# Fitting a minibinder to a VapC ribonuclease

The target is a VapC toxin family PIN domain ribonuclease from Methylosinus: MSFYLDANLLVALFAADVHSAAADAWIDSNPRELCVGDFARIEFAAVMSRRFRVEPASEKLLREALDDFDEWTRRMTIPIDTLPRDMTLADRLVRDFDLKLSALDALHLALCKNRNDTLVTFDMRLAEAARRRGVQTIAPS

The starting design is a 64-residue minibinder: MSESDEEALERTERKVEAYEEALEKARASGSDPEKQVTIEARIKTQRKYKKQLEARLLSEEERQ

Here is the predicted structure of the unmutated complex.
Amino acid sequence: MSFYLDANLLVALFAADVHSAAADAWIDSNPRELCVGDFARIEFAAVMSRRFRVEPASEKLLREALDDFDEWTRRMTIPIDTLPRDMTLADRLVRDFDLKLSALDALHLALCKNRNDTLVTFDMRLAEAARRRGVQTIAPS
Amino acid sequence: MSESDEEALERTERKVEAYEEALEKARASGSDPEKQVTIEARIKTQRKYKKQLEARLLSEEERQ
């Protein structure tokens, strides 16, 4: 079973976040076959960039968090490359207005759907859309 | 990086010690609570990574 970690899960694991305790407990179960998408890595870095702009005095800590994230991802996860068929599916998903997806969430869902991964997320809207499209979800609590 | 899991574990242990020292320094200097919380999160994350490395090394030893 492969677990797709979206950006909000990665933020909870590598930065102070309201969901960190739940994310930590889930990781403590030592789930196997962790997957991190190329776009999720960019989204994580963008969150760190935004935190720097809000609190520039934290620059060193944020760059160290990025280094720690990069090392963990390289050693403990399977990289997922976004393919043209993922972009095609994401475009279709975002056009289904009942799913109420952002572009970023539609891409996460498309990556999971095309690879039969279980989506691990704290985003309840993304989780609901995933279930409607037959994607298994885990919402750590 | 061609670093072994054992070498990564040792480096991670040293990193945790360095972060713990940084946390003590931040507390002593009266730095803002956001910085302290961030360092605490870093320590927690590295301890989880350490556990994952230990589990993987133990699994490798069980394969004969």

The site is mostly helical, mixing nonpolar residues such as Phe14, Leu61, Trp72 and Met76 with acidic Asp24, Asp68 and Glu71 and basic Arg75. The binder meets it with two helices.

All structures here, and all gains, losses and ties, are computed rather than measured. Each variant is built on and compared with the reference, the best design so far.

## 1. Asp5 to Tyr

The binder's Asp5, in the first helix, forms a salt bridge with target Arg75. Is the Tyr variant predicted to bind more tightly?

No, predicted binding is essentially unchanged. The tyrosine only grazes Arg75, so the bridge seems dispensable. The starting design remains the reference.

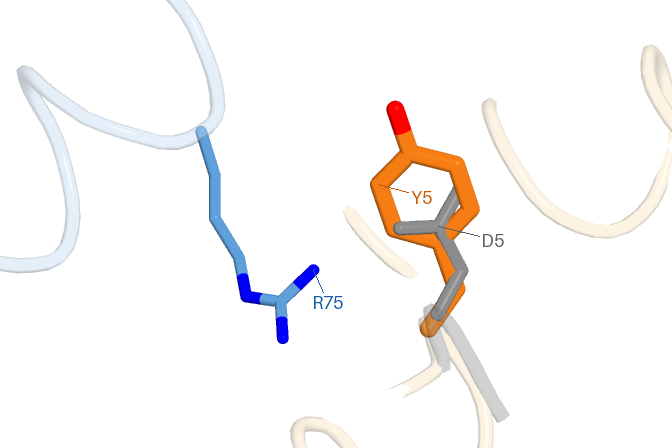
Asp5 to Tyr beside Arg75, with the old side chain gray, the new one orange and target residues blue. Throughout, dashed lines are the polar contacts of just the one model drawn; the discussion ignores those that don't recur across predictions.

## 2. Arg11 to Gln

Arg11, also in the first helix, pairs with target Glu71 but sits near the like-charged Arg75. Should we expect Gln to bind less or more avidly?

About equally avidly, in the model. Gln11 makes no lasting target contact, and losing an attraction and a repulsion together may even out. The mutation is not kept.

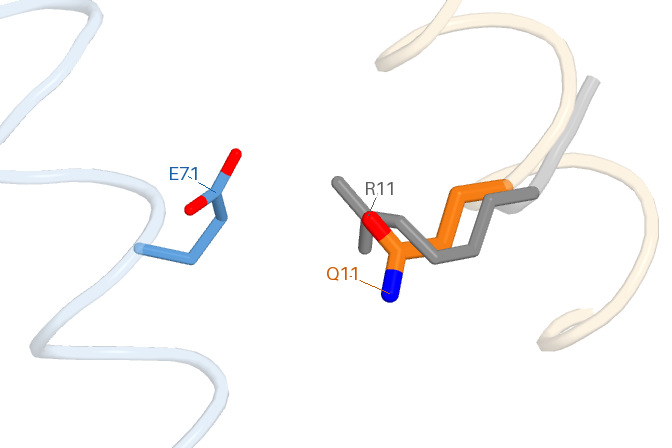
Arg11 to Gln, with target Glu71.

## 3. Arg56 to Phe

Late in the second helix, Arg56 lies against target Met76 and hydrogen-bonds to the backbone of Arg75, despite their matching charges. Would Phe give a better predicted binder?

No, a worse one, with no reliable placement on the target. Phenylalanine's side chain cannot donate that hydrogen bond, which may matter more than relieving the repulsion.

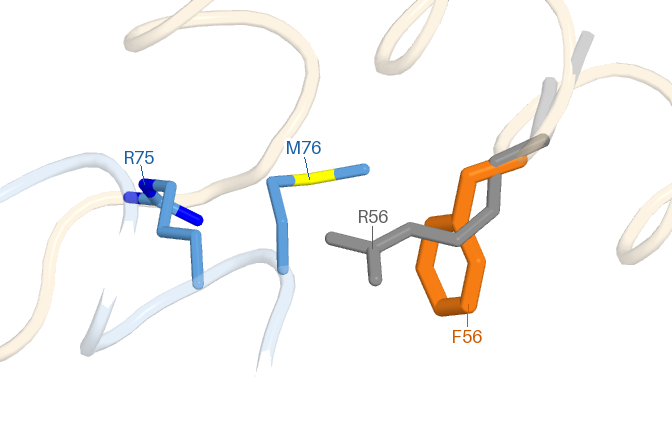
Arg56 to Phe, with target Arg75 and Met76.

## 4. Lys15 to Glu and Gln52 to Tyr

Lys15, in the first helix, bridges to target Asp68 and Glu71. Gln52, in the second, hydrogen-bonds to Trp72 and touches Met76. Would this pair of mutations leave predicted binding unaffected?

No, it drops, and the pose becomes uncertain. Glu15 would face two acids and Tyr52 may be a poor fit, but their effects cannot be separated.

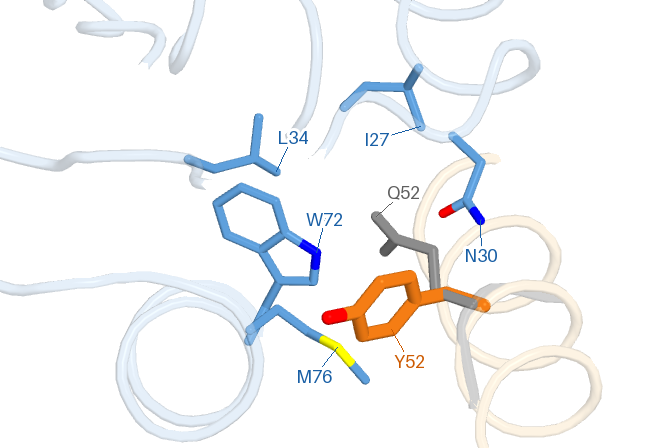
Gln52 to Tyr, laid onto the earlier design's pose, near target Ile27, Trp72 and Met76.

## 5. Ser4 to Ala and Gln52 to Asn

Ser4, in the binder's opening loop, just brushes target Arg75, while Gln52 reaches Trp72 and Met76. What happens to modelled binding with both mutations?

It probably deteriorates, and no convincing complex emerges. The shorter Asn may fall short of Trp72, though Ala4 could also contribute.

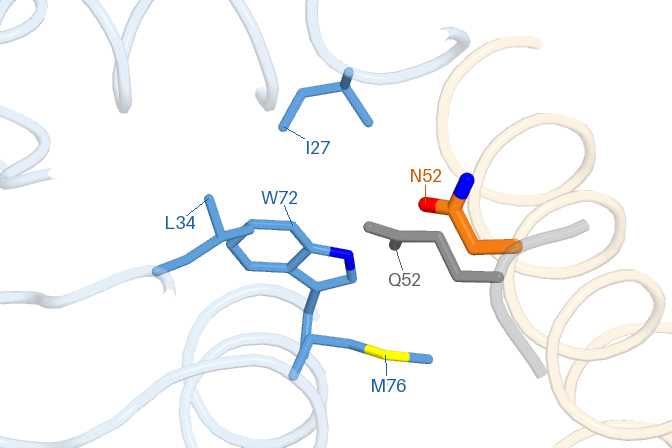
Gln52 to Asn, with target Ile27, Leu34, Trp72 and Met76.

## 6. Lys51 to Tyr

Lys51 sits in the second helix without a consistent target partner. Is the prediction for Tyr a gain, a loss or no change?

Essentially no change. The tyrosine finds no partner either, which probably explains the tie. The starting design is still the reference.

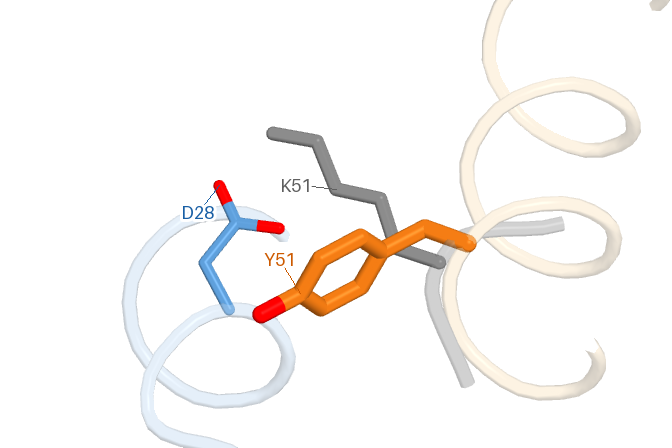
Lys51 to Tyr, near target Asp28.

## 7. Arg11 to Asn and Arg56 to Tyr

Arg11 pairs with target Glu71, and Arg56 contacts Met76 and the Arg75 backbone. Does the double variant bind more tightly in the model?

No, predicted binding is weaker and the docking is doubtful. Position 56 is the likelier cause, since Phe there hurt and Gln at 11 was tolerated, but neither of these mutations is tested alone.

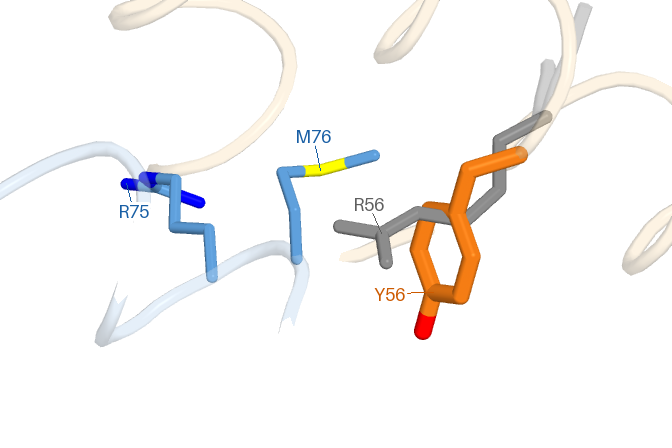
Arg56 to Tyr, with target Arg75 and Met76.

## 8. Lys35 to Tyr

Early in the second helix, Lys35 rests on target Leu61. Is the Tyr variant expected to bind less or more avidly?

More avidly, by prediction, and it becomes the reference. Tyr35 also rests on Leu61, and a broad ring plausibly covers that nonpolar side chain better than a flexible lysine. Elsewhere, the binder's Tyr19 switches its hydrogen bond from Asp68 to Glu64, but it did so in two tied variants too.

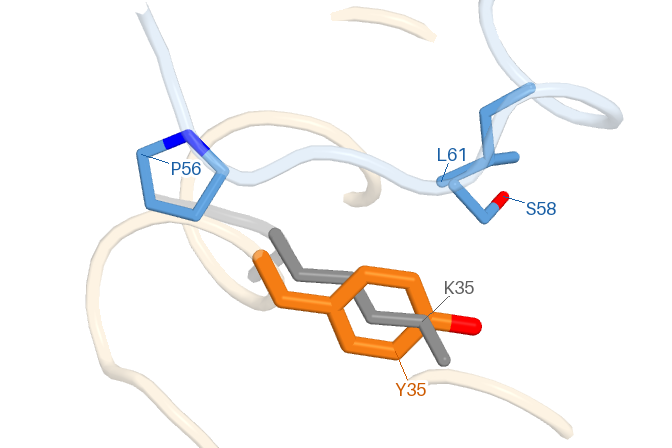
Lys35 to Tyr, with target Pro56, Ser58 and Leu61.

## 9. Arg42 to Trp and Tyr49 to Arg

Both sit centrally in the second helix. Arg42 bridges to target Asp68, touches Ala65 and hydrogen-bonds to the Phe14 backbone. Tyr49 nestles among Glu71, Trp72, Arg75 and Met76, hydrogen-bonding to both charged residues. Would these mutations make a better predicted binder?

No, a far worse one, without a trustworthy pose. Removing a salt bridge and a well-packed ring together is probably too much, though the share of each is unknown.

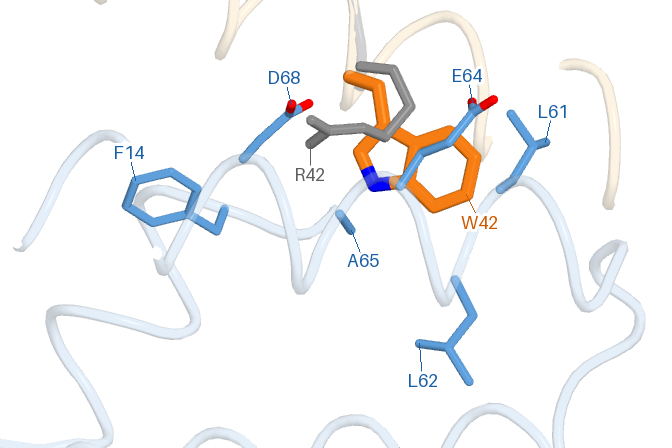
Arg42 to Trp, laid onto the earlier design's pose, among target residues including Phe14, Leu61, Ala65 and Asp68.

## 10. Leu53 to Phe

Leu53, in the second helix, packs against target Met76. Is it true that Phe would leave modelled binding unaffected?

No, it falls sharply, and the binder has no clear position. Both residues are hydrophobic, so shape is the likely problem: the larger, rigid ring may not fit.

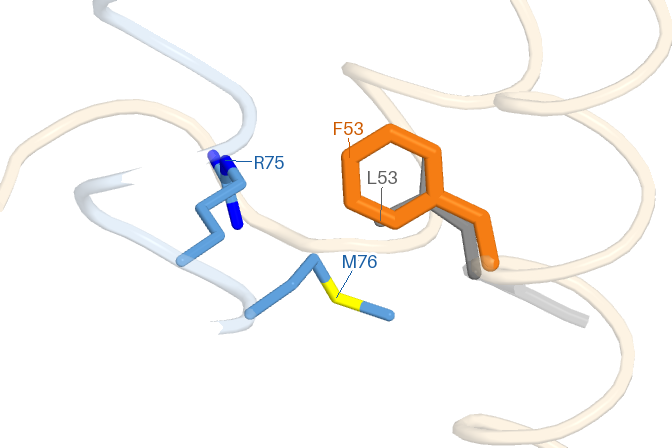
Leu53 to Phe, with target Arg75 and Met76.

## 11. Arg11 to Phe and Lys15 to Ser

In the reference, Arg11 pairs with target Glu71 and Lys15 with Asp68. What happens to predicted binding when both are replaced?

It probably deteriorates a great deal, leaving no dependable pose. The first helix loses two positive charges facing an acidic patch, a plausible cause that cannot be pinned on either mutation.

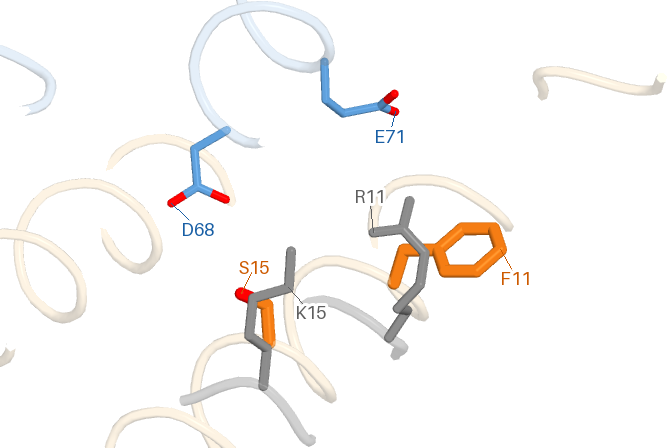
Arg11 to Phe and Lys15 to Ser, with target Asp68 and Glu71.

## 12. Ser2 to Glu and Ala8 to Ile

Ser2, in the opening loop, has no regular target contact, while Ala8, in the first helix, touches Arg75. Predicted gain, loss or no change?

A gain, and both mutations join Tyr35 in the reference. Ile8 leans on Arg75, and Glu2 just reaches it. More nonpolar contact or added negative charge could each help. Farther away, Tyr35 now also touches target Ala57 and Ser58, while Lys44 loses its salt bridge to Asp24.

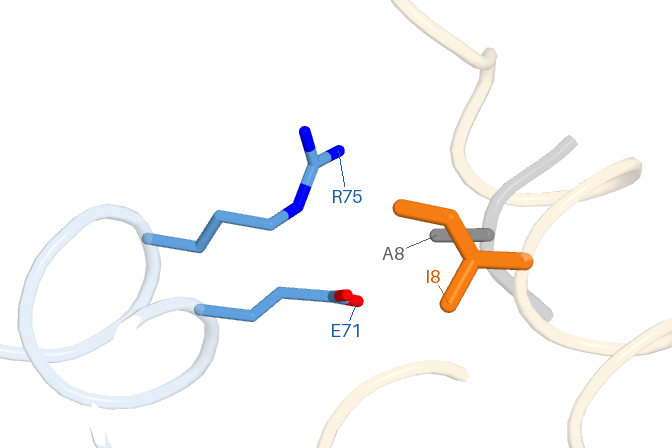
Ala8 to Ile, with target Glu71 and Arg75.

## 13. Glu2 to Gln and Lys15 to Trp

Glu2 skims target Arg75, and Lys15 pairs with Asp68. Is this variant computed to bind more tightly?

No, predicted binding is much weaker and the arrangement is unresolved. Every variant replacing Lys15 has lost ground, suggesting its charge matters, although each carried a second mutation.

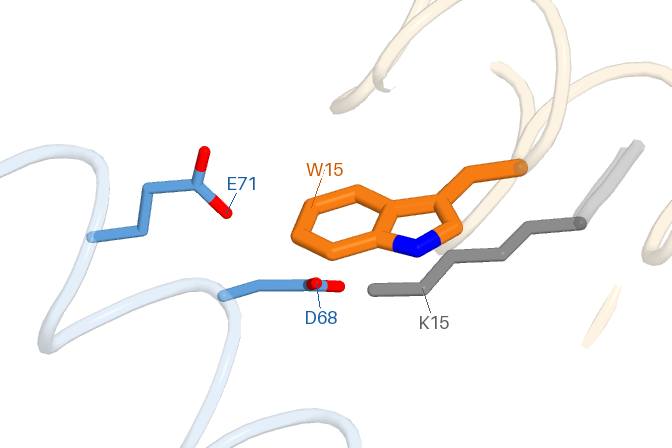
Lys15 to Trp, with target Asp68 and Glu71.

## 14. Lys44 to Arg

Midway along the second helix, Lys44 now makes only faint contact with target Asp24. Should Arg bind less or more avidly in the model?

More avidly, and this variant becomes the reference. Arg44 packs and forms a salt bridge with Asp24, and hydrogen-bonds to Ser20 and the backbones of Ala12 and Ala15. The charge is unchanged, so the benefit likely comes from arginine's reach and its several hydrogen-bond donors.

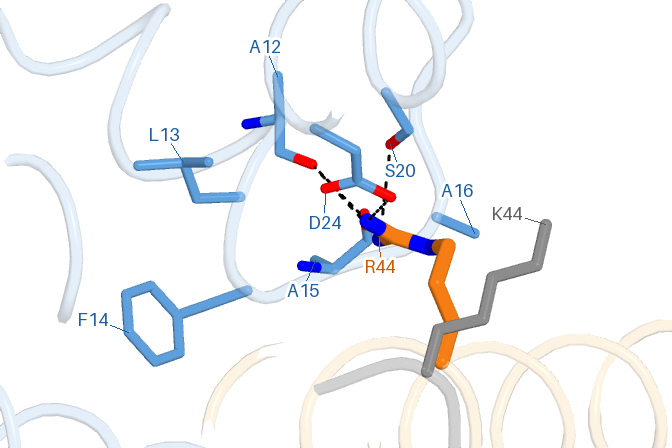
Lys44 to Arg, among target residues including Ala12, Ala15, Ser20 and Asp24.

## 15. Arg42 to Lys

Arg42 now lies across target Leu61 and Ala65 and bridges to Asp68. Would Lys give a better predicted binder?

No, a worse one. Lys42 retains those contacts and adds one with Glu64, so the contacts do not explain the loss. Arginine's flat, broad tip may simply fit better.

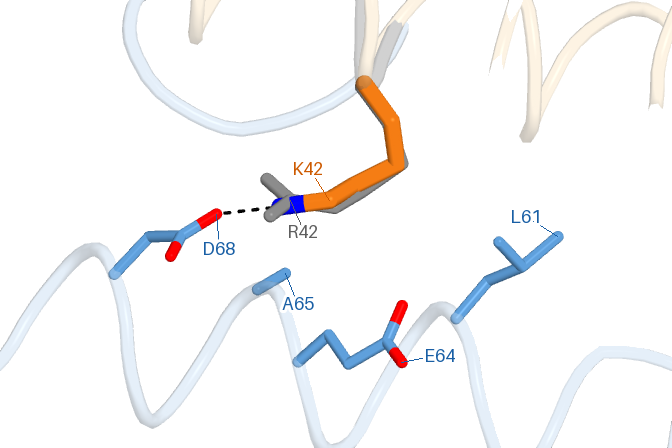
Arg42 to Lys, with target Leu61, Glu64, Ala65 and Asp68.

## 16. Tyr35 to Gly

Tyr35 covers target Ala57, Ser58 and Leu61. Would Gly leave predicted binding unaffected?

No, it drops. Gly35 makes only a backbone hydrogen bond to Glu55, and the binder's Glu34 sits near that same acid. Lost packing is the likely reason, and glycine also tends to destabilize helices.

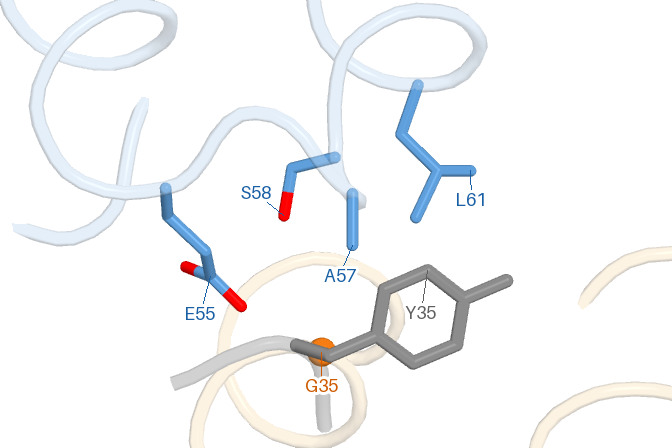
Tyr35 to Gly, with target Glu55, Ala57, Ser58 and Leu61.

## What this target wants

The best design is variant 14, carrying Ser2 to Glu, Ala8 to Ile, Lys35 to Tyr and Lys44 to Arg. It is predicted to bind far better than the start, with a confidently modelled interface.

Its sequence is: MEESDEEILERTERKVEAYEEALEKARASGSDPEYQVTIEARIRTQRKYKKQLEARLLSEEERQ

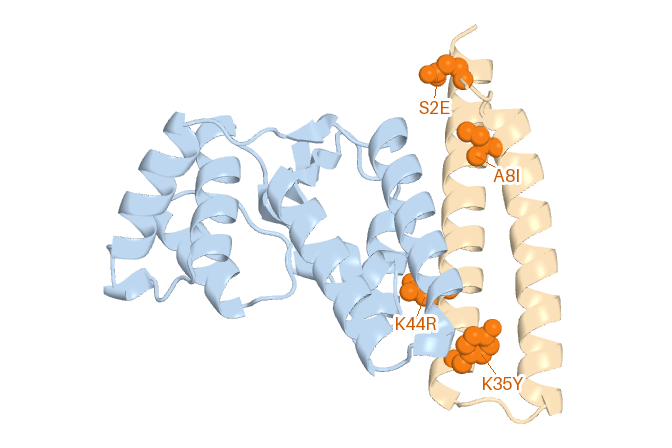
The final complex, with the target pale blue, the binder pale orange and the side chains that differ from the start as orange spheres.

The binder's second helix carries most of the interface. There the predictions favor tyrosine at 35 over target Leu61, arginine at 42 beside Asp68, and arginine at 44 reaching Asp24 and nearby backbone. Around target Met76, they favor leucine at 53 and arginine at 56.

With less certainty, because these positions changed only in pairs, they favor keeping Tyr49 and Gln52 against target Trp72 and Lys15 facing Asp68. They also favor Glu2 and Ile8 together near Arg75. Positions 5, 11 and 51 each tolerated one substitution without benefit.

The predictions argue against phenylalanine at 53, aromatic rings at 56, glycine at 35, lysine in place of either arginine at 42 or 44, and removing both positive charges at 11 and 15.